Fitting an antibody to a spore coat protein U domain

A lysine sits in a loop of the target, a spore coat protein U domain-containing protein, bringing a positive charge to a largely hydrophobic stretch. Our binder, an antibody Fv, meets it with both the heavy chain (HC) and the light chain (LC). All the structures and binding effects described here are computed, and none is measured.

Target sequence: MNREIPCGNVRTIVPTALLLLGLMVSSSAQAEPVISTKITSHALGAFAVLVVGNGLRTCVSLIYNKPVLGPDLKLNTPNDYQLYAMSTVNCQPGTSMAGLYGTLGFQGSNSGTLDISVSNSGFSYRAHR

Starting antibody: VH: QVQLVQSGAEVKKPGSSVKVSCKASGYTFSNYLIHWVRQAPGQGLEWMGIIQPKYGQTYYNQRFKGRVTITADESTSTAYMELSSLRSEDTAVYYCARESLKQPGADYWGQGTLVTVSS VL: DIVMTQTPLSLSVTPGQPASISCRSSQSLLYSDGDNKLHWYLQKPGQSPQLLIYKASNRFSGVPDRFSGSGSGTDFTLKISRVEAEDVGVYYCMQDYLLPFTFGQGTKLEIK

Co-folded model of the target and the binder:
């Protein structure tokens, strides 16, 4: 069962690298835009979330009904992140909870926070400043 | 008849450690989170950390990182907080408090344990 | 860390009169589940803290209805409609939106 939550609450501005062709090579180094995450379990059996994608593989241990910090996620990545609810606090292999996963991707730039909630019905997301 | 009964007051020297116990009764221990909160004399409340006793998941206030260890023993319904490398500014009353998994807020608190650190 | 700022820090009230305590957080406490992660505690003289209000506006079991909480986001208020002698103590707001959890500095309520 797939309980994906739509991503894209943050779709405004892409980071810009400026290249001037007619004069000289100029470059501006810009930090890749990220969104901070907080993750809360509202599912009594979900003790962690495994976040995978775009070079990231991070296990986030949860406390029921308390937000915890998750990883910063890059915006404008070629692939979405995958989130798996886990029945172990340390994301042991084989402990992903059947049907409880999410897909997450972003466009634009953002200095805000993404609230991620996992329940028995799936993942939900809310971006805010 | 929910009770959280803490161990007695302690007088410690700087550099030593203290381990405060919090014995729970009157409820199903594994259904509740346990906070540890301290209060220096004449001061406000300071959150130290939290444990989910089932599986022992903990989070600590980083200002105590490396000095505080919170544990729980489900078989005795007892939570513990150990603070190492004690300093005079660690003189405080230390509280345990429970919180339901379903209803937020620490609804029952232990009686407090005075730890005095004197040179 | 989220800074919780209470005003006033001290309050002296004639019995039977209302009291109001403000709590402001350095960032929004409104989480995606629709809850404000803000709670109020009272510590009476010589006692452990006791829960009054959870999730900004919900009275805990056994708390008299003269206590009410309101607010959302960054600004929260605890009101006592008619102060009684038993209400003396220090009131703390507390957030559990972001680890580490933090308390306000406290508001001491005294009877005049």
């Amino acid at each position: 069962m797939n309980r994906e939550i739509p991503c894209g609450n943050v779709r405004t501005i892409v980071p810009t690298a400026l290249l001037l062709l007619g004069l000289m090579v100029s470059s501006s180094a810009q930090a890749e835009p990220v969104i901070s995450t907080k993750i809360t379990s509202h599912a009594l059996g979900a003790f962690a979330v495994l976040v995978v994608g775009n070079g990231l593989r991070t296990c986030v241990s949860l406390i029921y009904n308390k937000p915890v910090l998750g990883p910063d996620l890059k915006l404008n990545t070629p692939n979405d992140y995958q989130l798996y609810a886990m029945s172990t606090v340390n994301c042991q292999p084989g402990t992903s909870m059947a049907g409880l996963y999410g897909t997450l991707g972003f466009q634009g730039s953002n200095s805000g926070t993404l609230d991620i909630s996992v329940s028995n019905s799936g993942f939900s997301y809310r971006a805010h400043r | 008849q929910v009770q959280l009964v803490q161990s007695g007051a302690e007088v410690k020297k700087p550099g030593s450690s203290v381990k405060v116990s919090c014995k729970a009764s009157g409820y199903t221990f594994s259904n509740y989170l346990i906070h540890w909160v301290r209060q220096a004399p004449g001061q406000g409340l300071e959150w130290m950390g939290i444990i989910q006793p089932k599986y022992g998941q903990t989070y600590y206030n980083q200002r105590f990182k490396g000095r505080v260890t919170i544990t729980a023993d489900e078989s005795t319904s007892t939570a513990y907080m150990e603070l190492s490398s004690l300093r005079s500014e660690d003189t405080a009353v230390y509280y345990c408090a429970r919180e339901s998994l379903k209803q937020p807020g620490a609804d029952y608190w232990g009686q407090g344990t005075l730890v005095t650190v004197s040179s | 860390d989220i800074v919780m700022t209470q005003t006033p820090l001290s309050l002296s009230v004639t019995p039977g009169q209302p009291a109001s305590i403000s709590c402001r957080s350095s960032q929004s406490l409104l989480y995606s589940d629709g809850d404000n992660k803000l709670h109020w505690y009272l510590q009476k003289p010589g006692q452990s803290p006791q829960l009054l209000i959870y999730k900004a506006s919900n009275r805990f079991s056994g708390v008299p209805d003269r206590f009410s909480g309101s607010g959302s986001g960054t600004d929260f208020t605890l009101k006592i409609s008619r102060v009684e002698a038993e209400d003396v103590g220090v009131y703390y707001c507390m957030q559990d939106y972001l680890l580490p959890f933090t308390f306000g500095q406290g508001t001491k309520l005294e009877i005049k």

Antibody residues carry an HC or LC label and are numbered sequentially along each chain. In the starting model, that lysine, target K66, forms salt bridges with HC E99 and LC D96. The heavy chain also covers target L44, F47, I63 and Y64, while the light chain reaches target K38, T40 and D115. Each mutant is built on the running best, initially the starting antibody, and compared with it.

Q: What does HC L33I + LC S32R + LC Y97R do, across CDR-H1, CDR-L1 and CDR-L3?

A: It scores far below the starting antibody. Originally, HC L33 rests against target I63 and K66, and both LC S32 and LC Y97 hydrogen-bond to target D115. The mutant cannot be placed reliably, so its contacts are unknown. Arginine might seem to suit an aspartate, but target K38 and R126 are nearby and could repel it. No single change can be blamed.

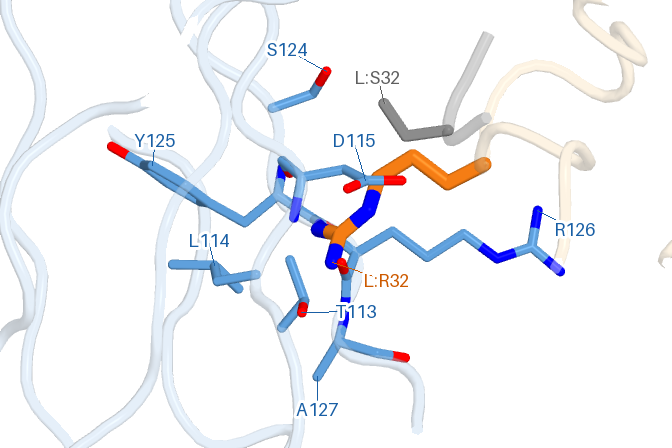
LC S32R is overlaid on the earlier pose near target D115 and R126, with the old side chain gray, the new one orange and target residues blue. These views use one predicted model apiece and draw its polar contacts as dashes; only those that persist from model to model count as bonds in the text.

Q: How does HC P53A+Y55M+K102R, in CDR-H2 and CDR-H3, fare?

A: It is predicted to boost binding and becomes the running best. HC M55 lies against target F47 as the tyrosine did, HC position 53 makes no lasting contact either way, and HC R102 only grazes the target, much like the lysine. Hydrogen bonds from LC Y31 to target K38 and LC S32 to target D115 are lost. The contacts do not explain the gain, and all three changes carry forward together.

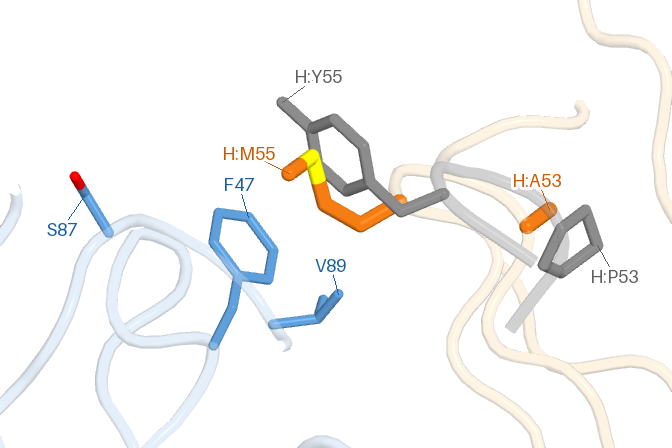
HC Y55M and HC P53A are shown with target F47, S87 and V89.

Q: What about HC Q57Y + LC D96N, in CDR-H2 and CDR-L3?

A: The calculation strongly disfavors the pair. In the running best, HC Q57 touches target S61, I63 and V89, and LC D96 pairs with target K66. No dependable pose emerges for the mutant. Asparagine keeps the shape of aspartate but lacks the charge for a salt bridge, a plausible cause, although the bulky tyrosine may also contribute.

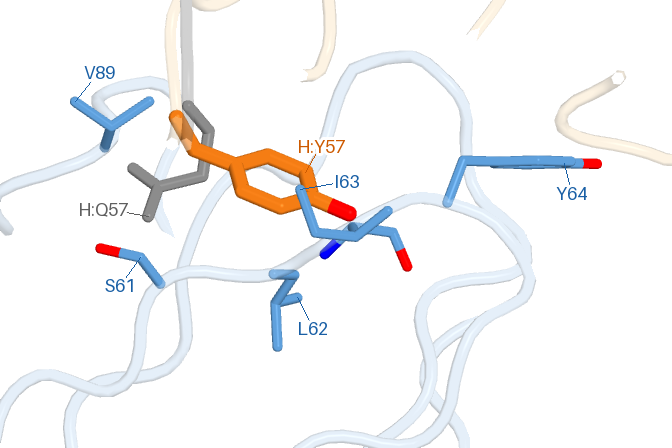
HC Q57Y is overlaid on the earlier pose beside target S61, I63 and V89.

Q: What comes of placing aromatic rings in CDR-H2 and CDR-H3 with HC M55F+L101W?

A: The modelled interaction gets weaker. HC F55 keeps the methionine's contact with target F47, and HC W101 reaches target L44 as well as Y64, which the leucine already touched. Meanwhile, LC L99 trades target V68 for I63. The larger rings may disturb the fit elsewhere, and neither is kept.

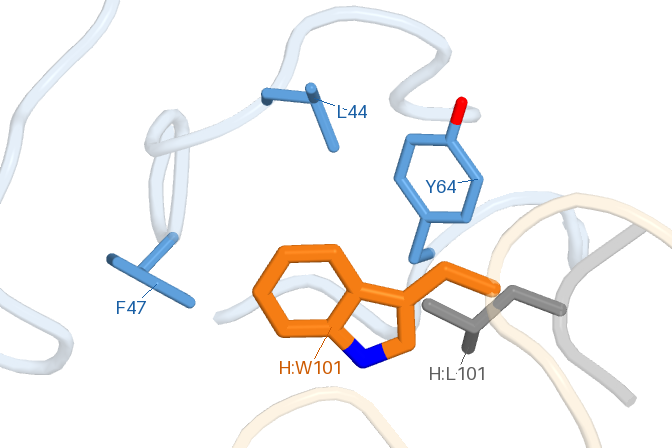
HC L101W is shown with target L44, F47 and Y64.

Q: What is the effect of HC Q52V alone, in CDR-H2?

A: It is predicted to diminish binding. The glutamine hydrogen-bonds to the backbone of target Y64, whereas valine only brushes target I63, and LC L99 loses its contact with target V68. Valine is probably too short to fill the space, and it has no polar group to offer the backbone.

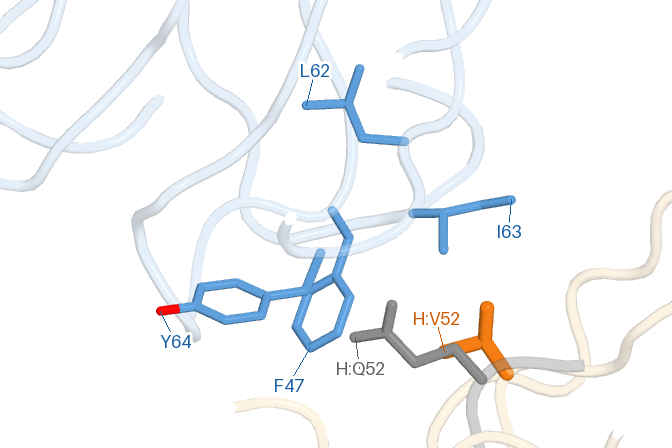
HC Q52V appears beside target L62, I63 and Y64.

Q: How does the calculation treat HC R102F, in CDR-H3?

A: The change is predicted to be tolerated, with no clear gain, so the arginine stays. Phenylalanine settles against target L44 and Y64, which arginine only skims. A ring looks well matched to those side chains, yet the added contact brings no computed benefit.

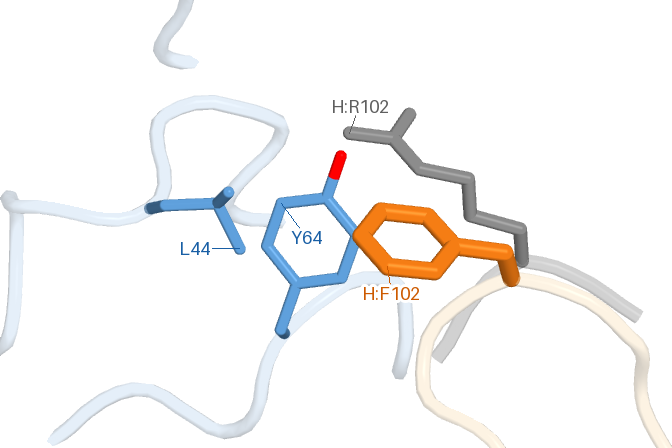
HC R102F is drawn with target L44 and Y64.

Q: What happens with HC E99Y, in the same loop?

A: It is predicted to be severely damaging. The glutamate forms one of the two salt bridges to target K66, and with tyrosine in its place the model finds no trustworthy arrangement of the complex. The likely reason is that a large neutral ring cannot balance the lysine's charge and may crowd it as well.

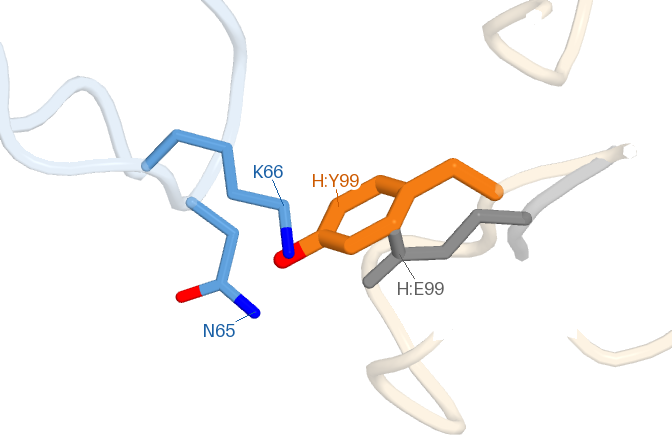
HC E99Y is overlaid on the earlier pose next to target N65 and K66.

Q: Where does HC L33F + LC L99P, in CDR-H1 and CDR-L3, land?

A: It scores above the running best and replaces it. HC F33 keeps the leucine's contacts with target I63 and K66 and adds Y64. LC P99 touches target I63 as well as the V68 its predecessor reached, and LC L98 now meets V68 too. Hydrogen bonds from HC Q52 and HC Y59 to the target backbone disappear. Closer hydrophobic packing around the lysine's loop seems to outweigh that loss, though the credit cannot be divided between the changes.

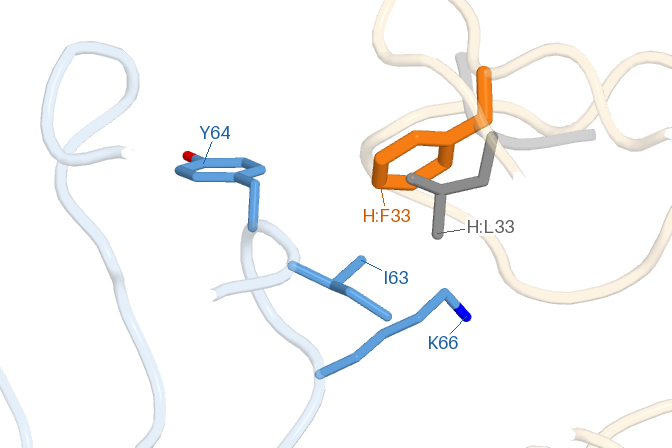
HC L33F is shown with target I63, Y64 and K66.

Q: How do two tyrosines, HC F33Y+M55Y, compare?

A: The mutant scores about level with the running best, which stays in place. HC Y33 retains the phenylalanine's contacts and adds a hydrogen bond to the backbone of target Y64. HC Y55 reaches target L44 in addition to F47. The cost of drawing hydroxyl groups out of water may offset these additions, or the two changes may cancel each other.

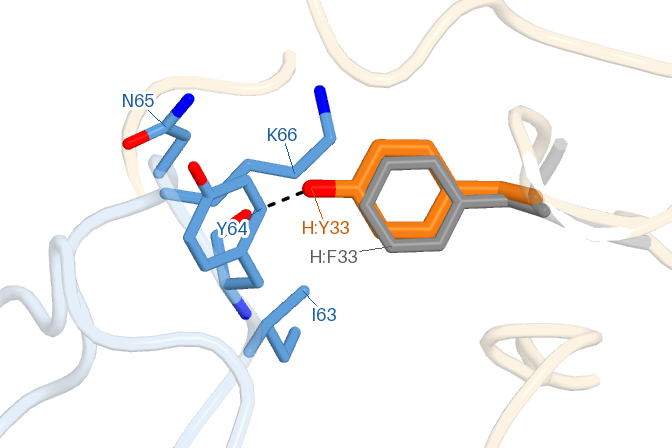
HC F33Y is drawn beside target I63, Y64, N65 and K66.

Q: And HC M55L on its own?

A: It is predicted to be advantageous and becomes the running best. Where methionine touches only target F47, leucine lies against both L44 and F47. Tyrosine also reached both without a gain, albeit alongside another change, so the extra contact may not be the whole story. A compact, branched, wholly nonpolar side chain probably fits this patch more comfortably, and it has less flexibility to lose than methionine.

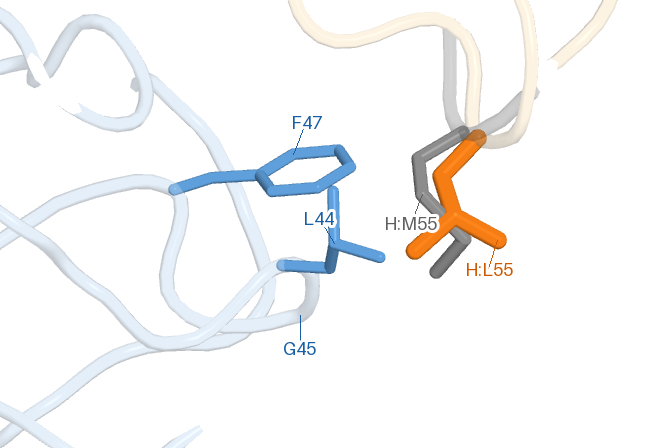
HC M55L appears with target L44, G45 and F47.

Q: What follows from shortening a CDR-H2 side chain by one carbon, with HC Q57N?

A: Predicted binding diminishes. In the running best, HC Q57 now hydrogen-bonds to the backbone of target A46, F47 and L62. Asparagine still touches F47 but makes none of those bonds, and contacts from HC Q52 to target L44 and LC P99 to target I63 also go. The amide group is the same, so reach seems to be what matters.

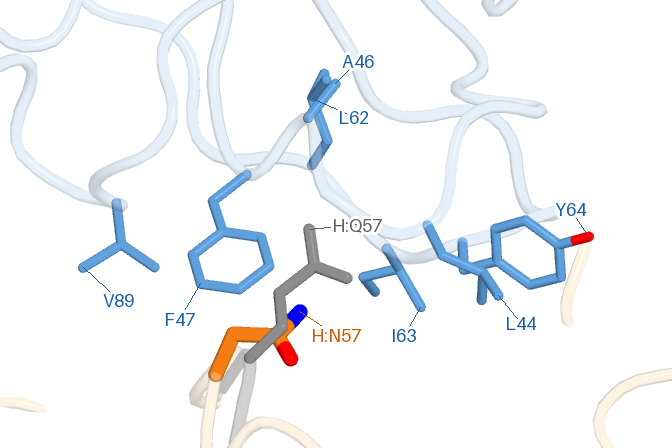
HC Q57N is shown among target A46, F47 and L62.

Q: What does the nearby HC K54V do?

A: This mutant scores below the running best. Lysine and valine both make only glancing contact with target L44, so the contacts offer no explanation. An effect on the shape of CDR-H2 is one possibility.

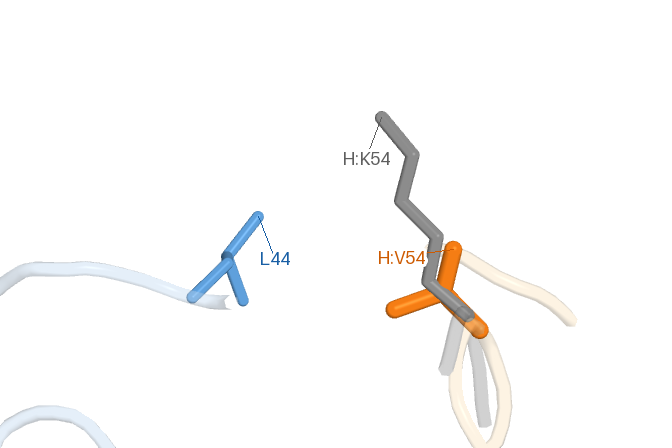
HC K54V is drawn with target L44.

Q: How does the interface respond to HC I50Y, at the start of CDR-H2?

A: The modelled interaction gets much weaker. Tyrosine keeps the isoleucine's contact with target I63 and adds a hydrogen bond to the backbone of target Y64, but the antibody shifts on the target. HC F33 comes away from target I63 and K66, and HC Q57 loses its bond to target F47. The ring appears too large for this spot, gaining a bond at its neighbors' expense.

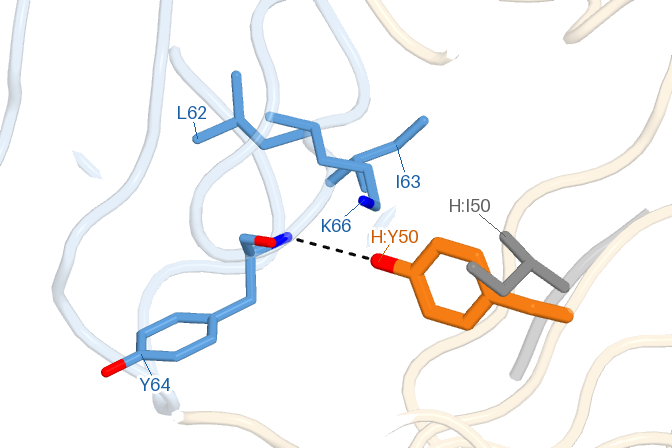
HC I50Y is shown near target L62, I63, Y64 and K66.

Q: What if one CDR-H2 side chain shrinks and another grows, as in HC Q52S+L55W?

A: The pair is heavily disfavored by the calculation. HC Q52 leans on target L44, while serine finds no stable contact. Tryptophan covers the same target L44 and F47 as leucine. HC Q57 picks up target V89, but LC P99 and LC F101 both lose target I63. A gap left by serine, crowding by tryptophan, or both could be responsible.

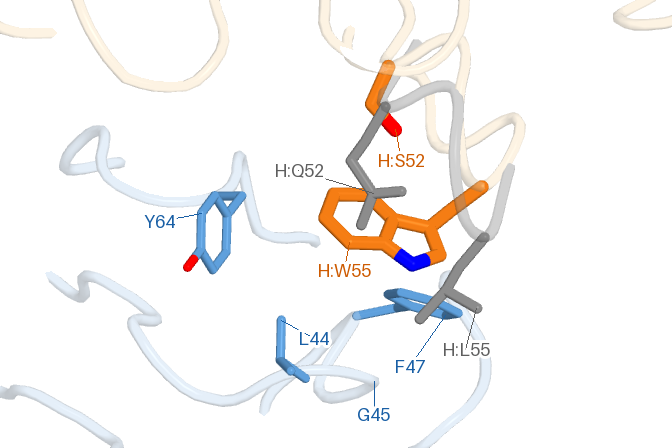
HC L55W and HC Q52S appear with target L44, F47 and Y64.

Q: What is the result of HC L101D + LC P99L, in CDR-H3 and CDR-L3?

A: It is predicted to diminish binding sharply. HC L101 rests on target Y64 and hydrogen-bonds through its backbone to target N65, while LC P99 sits against target I63 and V68. The mutant's placement is too uncertain to read contacts from. Earlier running bests carried LC L99 and still docked, so suspicion falls on a charged aspartate beside the target's aromatic ring, although this pair does not isolate it.

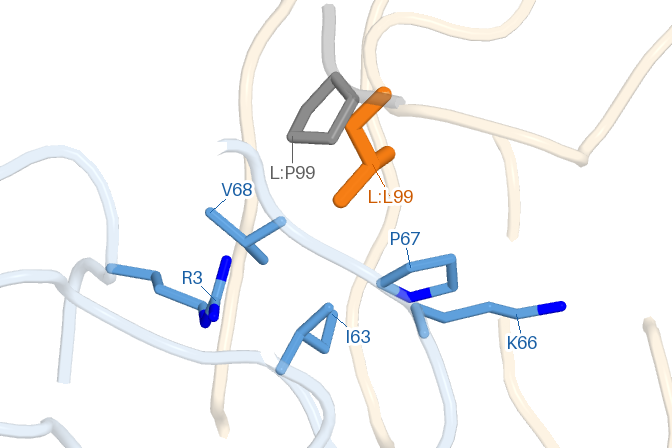
LC P99L is overlaid on the earlier pose near target I63, K66, P67 and V68.

Q: How does HC Q52H + LC D96L, in CDR-H2 and CDR-L3, turn out?

A: It scores far below the running best. Histidine touches target Y64 instead of the glutamine's L44, and LC L96 has no consistent contact where aspartate made a salt bridge with target K66. HC I50 gains contact with that lysine, but HC F33 loses target Y64 and LC F101 loses target I63. The missing charge is the likeliest cause, as with LC D96N, though both came with a second change.

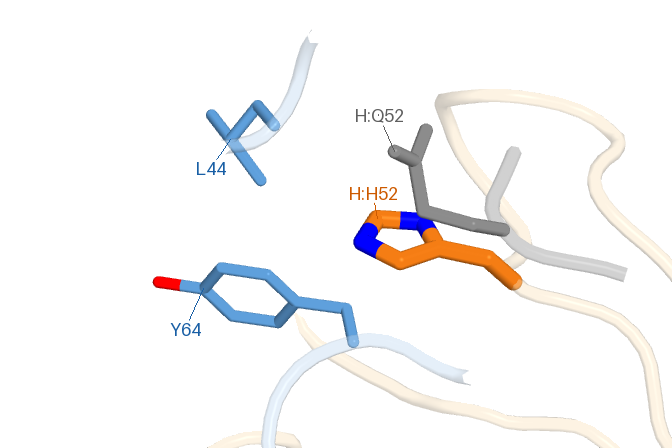
HC Q52H is drawn with target L44 and Y64.

The best design overall is the one reached with HC M55L. Relative to the starting antibody it carries HC L33F+P53A+Y55L+K102R and LC L99P. Its predicted binding is far stronger than at the start, and its interface is modelled with confidence.

Final antibody: VH: QVQLVQSGAEVKKPGSSVKVSCKASGYTFSNYFIHWVRQAPGQGLEWMGIIQAKLGQTYYNQRFKGRVTITADESTSTAYMELSSLRSEDTAVYYCARESLRQPGADYWGQGTLVTVSS VL: DIVMTQTPLSLSVTPGQPASISCRSSQSLLYSDGDNKLHWYLQKPGQSPQLLIYKASNRFSGVPDRFSGSGSGTDFTLKISRVEAEDVGVYYCMQDYLPPFTFGQGTKLEIK

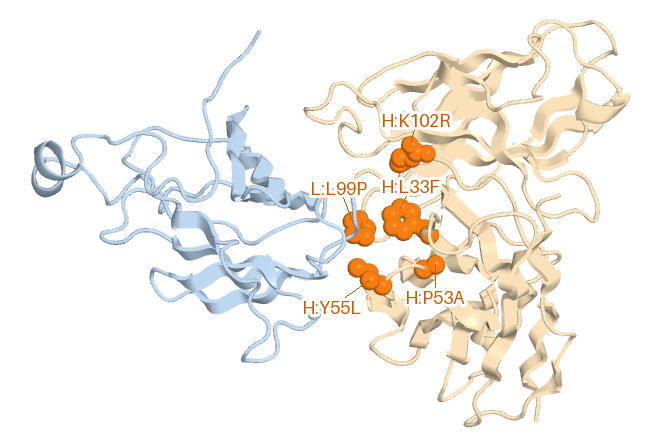
The whole final complex is shown with the target pale blue, the antibody pale orange and the side chains that differ from the start as orange spheres.

Against this target, the predictions favor two acidic side chains, HC E99 and LC D96, facing target K66. Around them they favor close hydrophobic packing: an aromatic ring at HC 33, with HC I50, HC L101 and LC P99, against target I63, Y64 and V68, and leucine at HC 55 against target L44 and F47. Glutamine is preferred at HC 57, where it reaches the target backbone, and at HC 52. At the other side of the site, the best design keeps LC Y31 and LC S32 hydrogen-bonded to target T40 and D115, and LC Y97 against target K38.

The calculation argues against removing either acid, shortening either glutamine, or putting tyrosine at HC 50 or valine at HC 54. Tryptophan at HC 55 or 101, aspartate at HC 101 and arginine at LC 32 or 97 are also suspect, though each was seen only in combination. An extra contact is not enough in itself, and the predictions seem to favor side chains that fit without displacing their neighbors.